User: A proline sits between a leucine and a phenylalanine in a surface loop of my target, a thioredoxin-dependent peroxiredoxin from Paenibacillaceae. I want a nanobody against that region.

The target sequence is: MARTKAKAKVGKPAPDFELPGSNGENVRLSDFRGRNVVLYFYPKDLTATCTQQSCDFRDANAEMLALNTVIIGISIDPVKTHLRFIEKHELPFLLLADTEHAVCELYGVWQLKKLYGREYMGIVRSTFLIDEGGKLVREWRKVLIKGHTEKVLEAVKELREGKKKAAVKKKPAARKKPAAKKKPSEG

The starting nanobody is: QVQLVESGGGLVQPGGSLRLSCVDSRSRVIISTNNWYRQAPGKERELVAALSFKGETNYADSVKGRFTISRDNAKNTVYLQMRDLKPEDTAVYYCNLRFAFSRSYEPWGQGTQVTVSS

Expert: That proline is target P92. Numbering is sequential along each chain, with no antibody scheme. All structures and binding changes here are computed, and none is confirmed by measurement. The starting nanobody has no reliable predicted pose. Each variant is compared with the template, the best design so far.

User: Say whether I31V in CDR1, together with F53W in CDR2, raises binding.

Expert: It does, greatly, in the prediction. A defined pose appears, with binder V31 against target L94. Binder W53 lies across target E25, V27, D31 and F32 and hydrogen-bonds to E25. Tryptophan's broad ring and NH plausibly suit this partly greasy, partly acidic patch, but neither mutation is tested alone. Both enter the template.

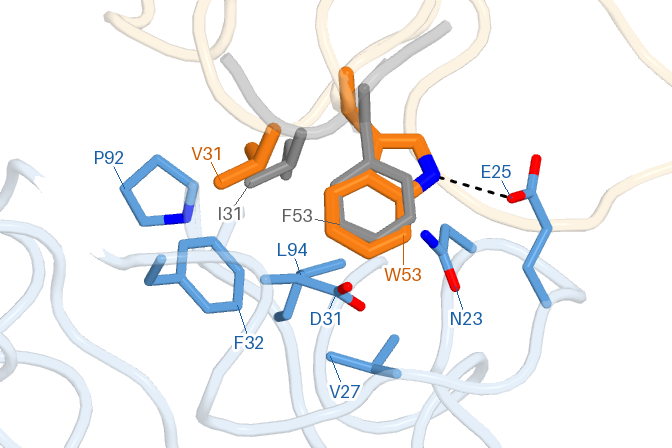
I31V and F53W near target E25, V27, D31, F32 and L94, with old side chains gray, new ones orange and target residues blue. These views use one predicted model apiece and draw its polar contacts as dashes; the description keeps to bonds found in a majority of the models.

User: Is F101P, in CDR3, something I'd regret ordering?

Expert: Not really; predicted binding is about unchanged. Binder F101 makes a backbone hydrogen bond with target S22 and touches G24 and L83. Proline, which has no backbone NH, loses that bond and rests on N23 and G24, perhaps a fair exchange. The template keeps F101.

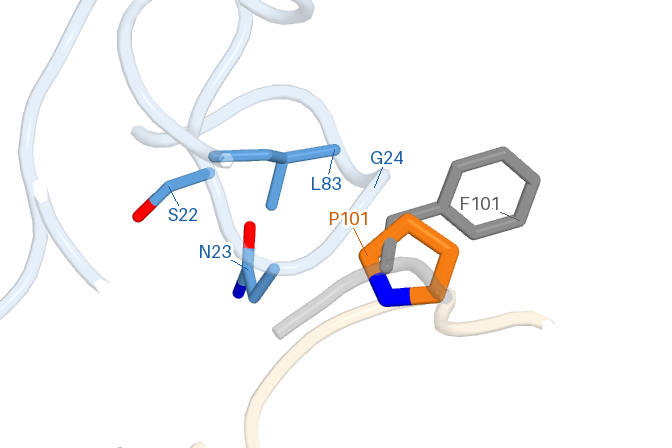
F101P beside target S22, N23, G24 and L83.

User: Would I30A, in CDR1, tighten or loosen the grip?

Expert: Tighten it considerably, according to the model. Isoleucine leans on target R35, L65 and V70, whereas alanine gives up that packing and hydrogen-bonds to R35 through its backbone. A smaller side chain probably lets the loop settle closer. A30 joins the template.

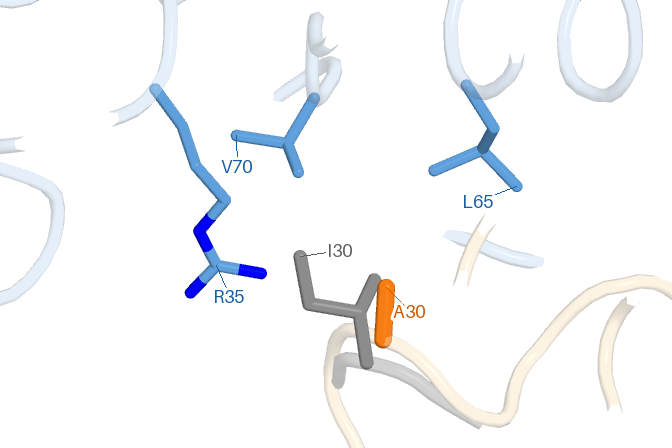
I30A with target R35, L65 and V70.

User: Is R26N in CDR1, with F99Y in CDR3, a gain or a loss?

Expert: Seemingly a loss in predicted binding. Binder R26 only grazes target E90 and P92, and asparagine grazes just P92. Binder F99 nestles against target L91, P92 and F93, while tyrosine contacts I86 instead. Its hydroxyl may fit that nonpolar spot poorly, though either mutation could be responsible. Neither is kept.

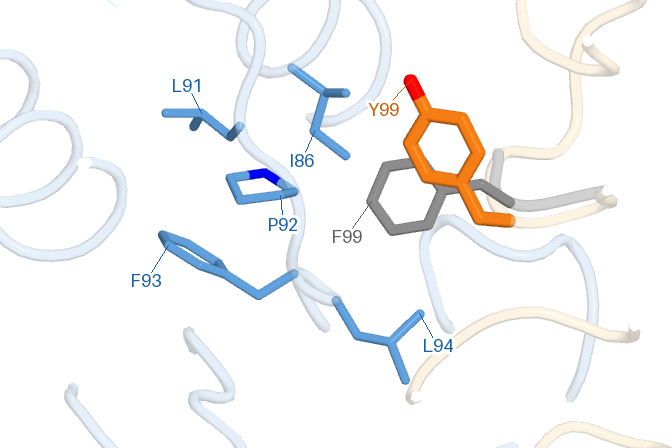
F99Y among target I86, L91, P92 and F93.

User: Is binding impaired by Y105L, in CDR3?

Expert: Not at all; it's predicted to be enhanced. The tyrosine has no lasting contact, while leucine settles against target E87. The more compact side chain may fit better beside that helix. The template takes L105.

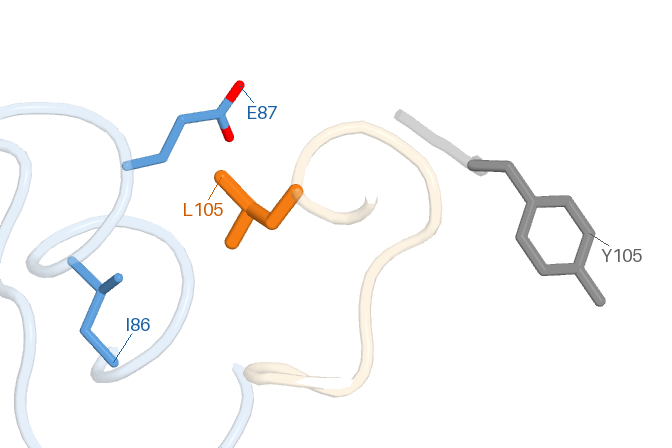
Y105L near target I86 and E87, with the old binder laid onto the new pose.

User: Would R26K with F99S be considered affinity-maturing?

Expert: No, the pair sharply erodes predicted affinity. Binder R26 forms a salt bridge with target E90 in this template, and lysine preserves it. Serine at 99, however, loses hold of target L91, P92 and F93. Binder V31, F101 and L105 also lose contacts, and binder R71 approaches the like-charged target R35. The missing ring is the likelier cause, though the mutations aren't separated. The template stands.

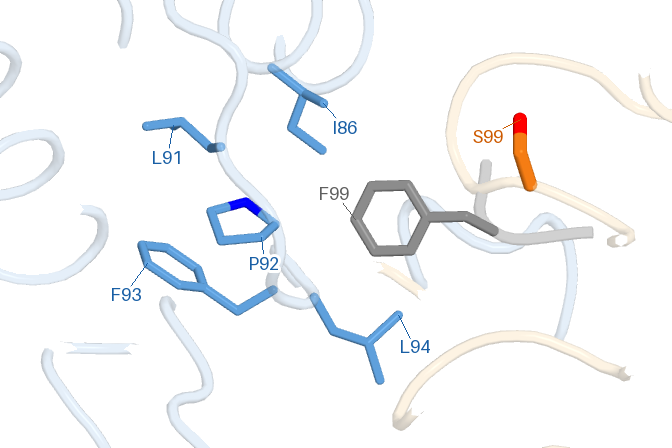
F99S with target I86, L91, P92 and F93.

User: Say whether S27A with R28D, both in CDR1, raises binding.

Expert: It doesn't; computed binding falls steeply. Alanine loses the backbone hydrogen bond from binder S27 to target N61 and merely brushes P92. Binder R28 rests on P92, while aspartate hydrogen-bonds to N61 and the P92 backbone and touches L65 and P92. But the pose shifts, breaking the binder's R26 bridge to target E90 and its A30 bond to target R35. The new contacts apparently don't repay those losses, and both mutations are dropped.

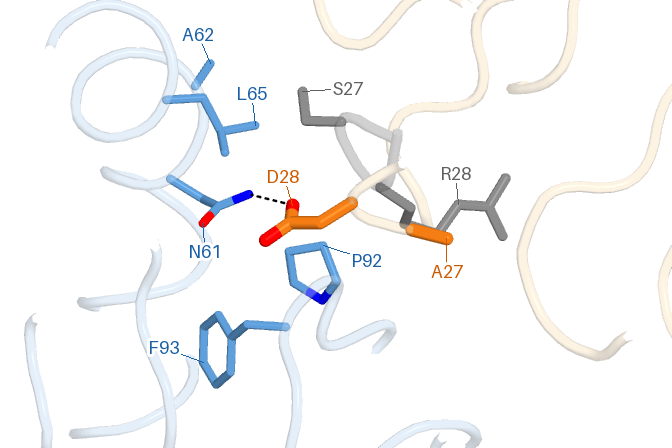
S27A and R28D near target N61, L65 and P92.

User: Would I regret ordering F99G?

Expert: Probably; predicted binding gets much worse. Glycine has no side chain to cover target L91, P92 and F93, and only skims N23. The nanobody shifts, losing its links to target E90 and N61. This single mutation suggests that the ring anchors the whole pose, so F99 stays.

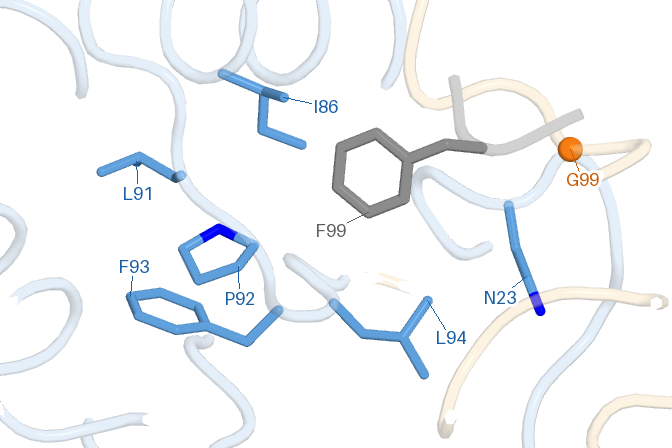
F99G with target N23, L91, P92 and F93.

User: Would S27N tighten or loosen the grip?

Expert: Neither, likely, as modelled. Asparagine makes the same hydrogen bond to target N61 as serine. It comes from the binder's backbone, which may explain why this swap matters little. The template retains S27.

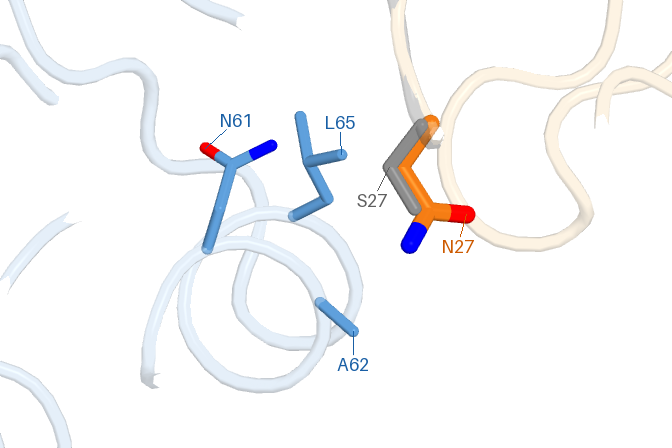
S27N beside target N61, A62 and L65.

User: Is F99L a gain or a loss, in your view?

Expert: Seemingly a large loss in computed binding. Leucine is hydrophobic, yet keeps no stable contact where phenylalanine meets target L91, P92 and F93. Binder R26, S27 and R28 also lose their holds on target E90, N61 and P92. Greasiness alone appears insufficient, and a flat ring probably fits the proline better. F99 remains.

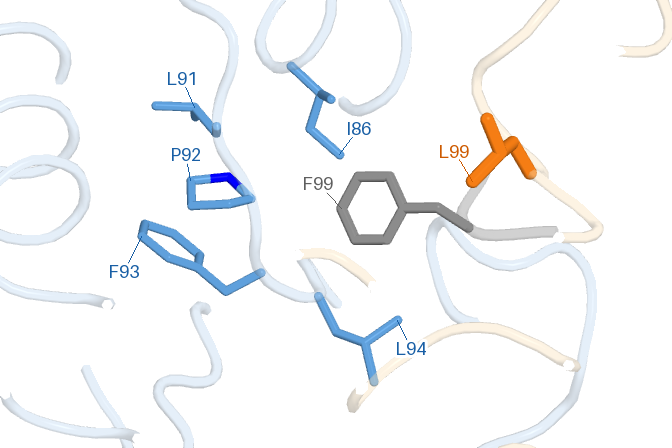
F99L against target L91, P92 and F93.

User: Is binding impaired by A30L?

Expert: Yes, heavily, in the prediction. Leucine touches target R35, L65 and V70, as the original isoleucine does, but the backbone bond to R35 disappears and binder V31 leaves target V70. Both bulky residues seem to prop the loop away. Alanine is retained.

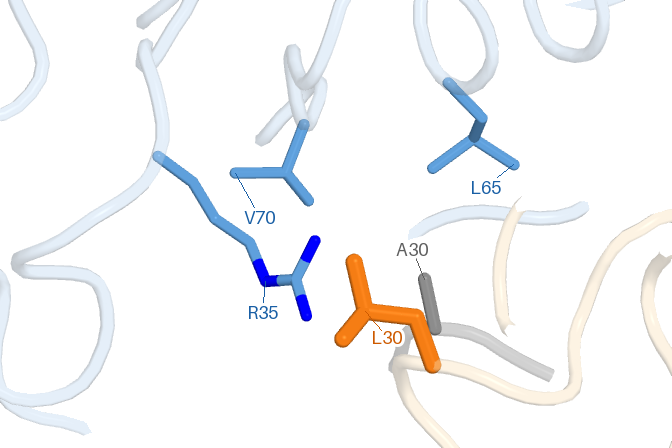
A30L with target R35, L65 and V70.

User: Would E106N, in CDR3, count as affinity-maturing?

Expert: Yes, it improves predicted affinity. Neither residue steadily touches the target, so direct contacts don't explain it. Elsewhere, binder F99 gains target I86 and binder S102 gains target L83, hinting that CDR3 sits differently. N106 goes into the template.

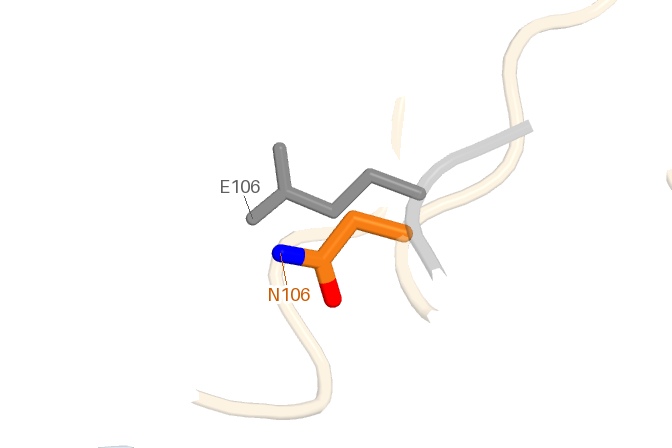
E106N, with no target residue close enough to be drawn.

User: Say whether R28D with W53Y raises binding.

Expert: It doesn't; it lowers predicted binding a great deal. Aspartate again replaces arginine's packing on target P92 with contacts to N61, L65 and P92. Tyrosine covers the same patch as tryptophan, trading the hydrogen bond to target E25 for bonds to D31 and the N26 backbone. Meanwhile, binder S27 and F101 lose their backbone bonds to target N61 and S22. R28D appears in two poor variants, making it a suspect, but it is never isolated. Neither mutation is adopted.

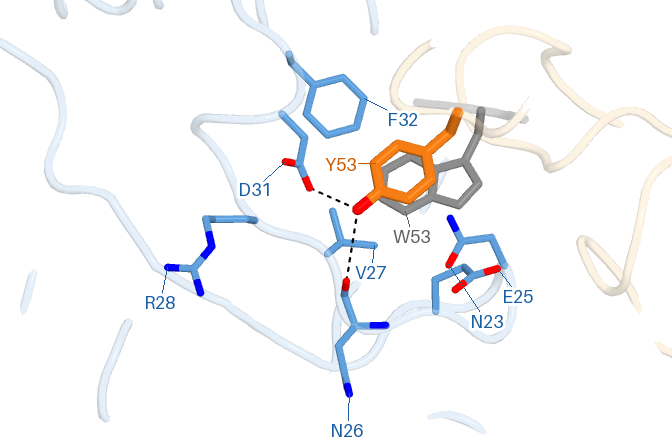
W53Y over target E25, N26, V27, D31 and F32.

User: Is F101P something I'd regret on the current template?

Expert: Not really; modelled binding is again about level. Proline gives up the bond to target S22 and touches N23, G24 and L83. Binder S104 and L105 gain contacts with target E87 and I86, while binder F99 and S102 lose I86 and L83. These changes may cancel out, and F101 stays.

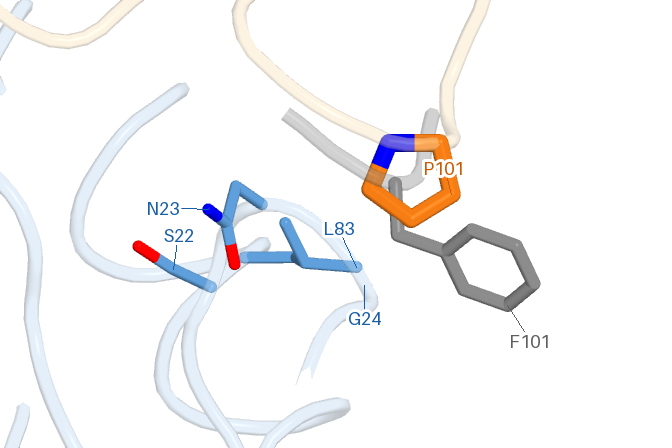
F101P near target S22, N23, G24 and L83.

User: Would R28F tighten or loosen the grip?

Expert: Loosen it markedly, by prediction. Phenylalanine lies on target P92 just as arginine does, so that contact doesn't explain the drop. Binder S27 loses its bond to target N61, and binder R71 nears target R35, which could be repulsive. The template keeps R28.

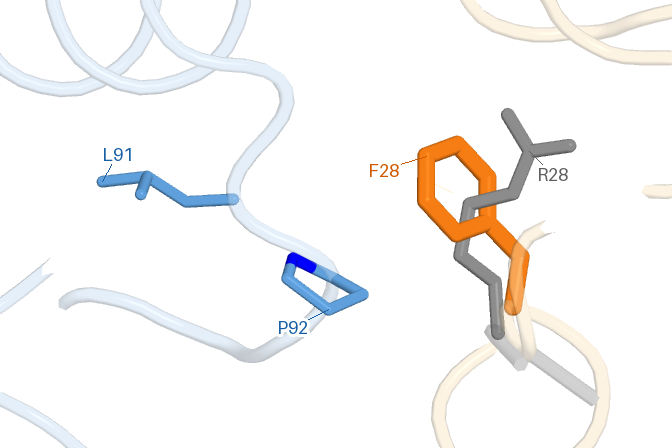
R28F beside target L91 and P92.

User: Which design comes out best, and what does this target want?

Expert: The best carries I30A, I31V, F53W, Y105L and E106N. It has a confidently modelled interface and far better predicted binding than the start.

Its sequence is: QVQLVESGGGLVQPGGSLRLSCVDSRSRVAVSTNNWYRQAPGKERELVAALSWKGETNYADSVKGRFTISRDNAKNTVYLQMRDLKPEDTAVYYCNLRFAFSRSLNPWGQGTQVTVSS

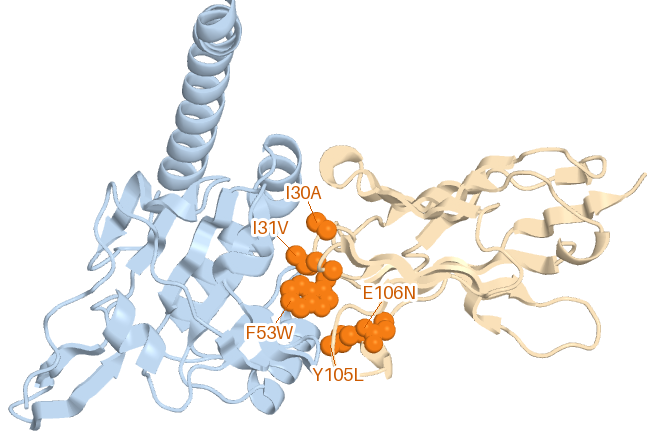
The final complex, with the target pale blue, the binder pale orange and side chains that differ from the start as orange spheres.

The predictions favor phenylalanine at binder 99, against target I86, P92 and F93. They also favor tryptophan at 53 over target E25, V27, D31 and F32, with valine at 31 on target L94, although those two are introduced only together. Nearby, binder R98 forms a salt bridge with target E25, and binder K54 rests on target D31.

In CDR1, the favored pattern is a positive residue at 26 facing target E90, arginine at 28 on target P92, and small alanine at 30, whose backbone reaches target R35. Serine or asparagine at 27 maintains the backbone bond to target N61. In CDR3, leucine at 105 suits target E87, asparagine is preferred to glutamate at 106, and 101 accepts phenylalanine or proline.

The predictions argue against bulk at 30, replacing F99 or R28, and poses that bring binder R71 toward target R35. New local contacts offer little when the loops lose their existing holds.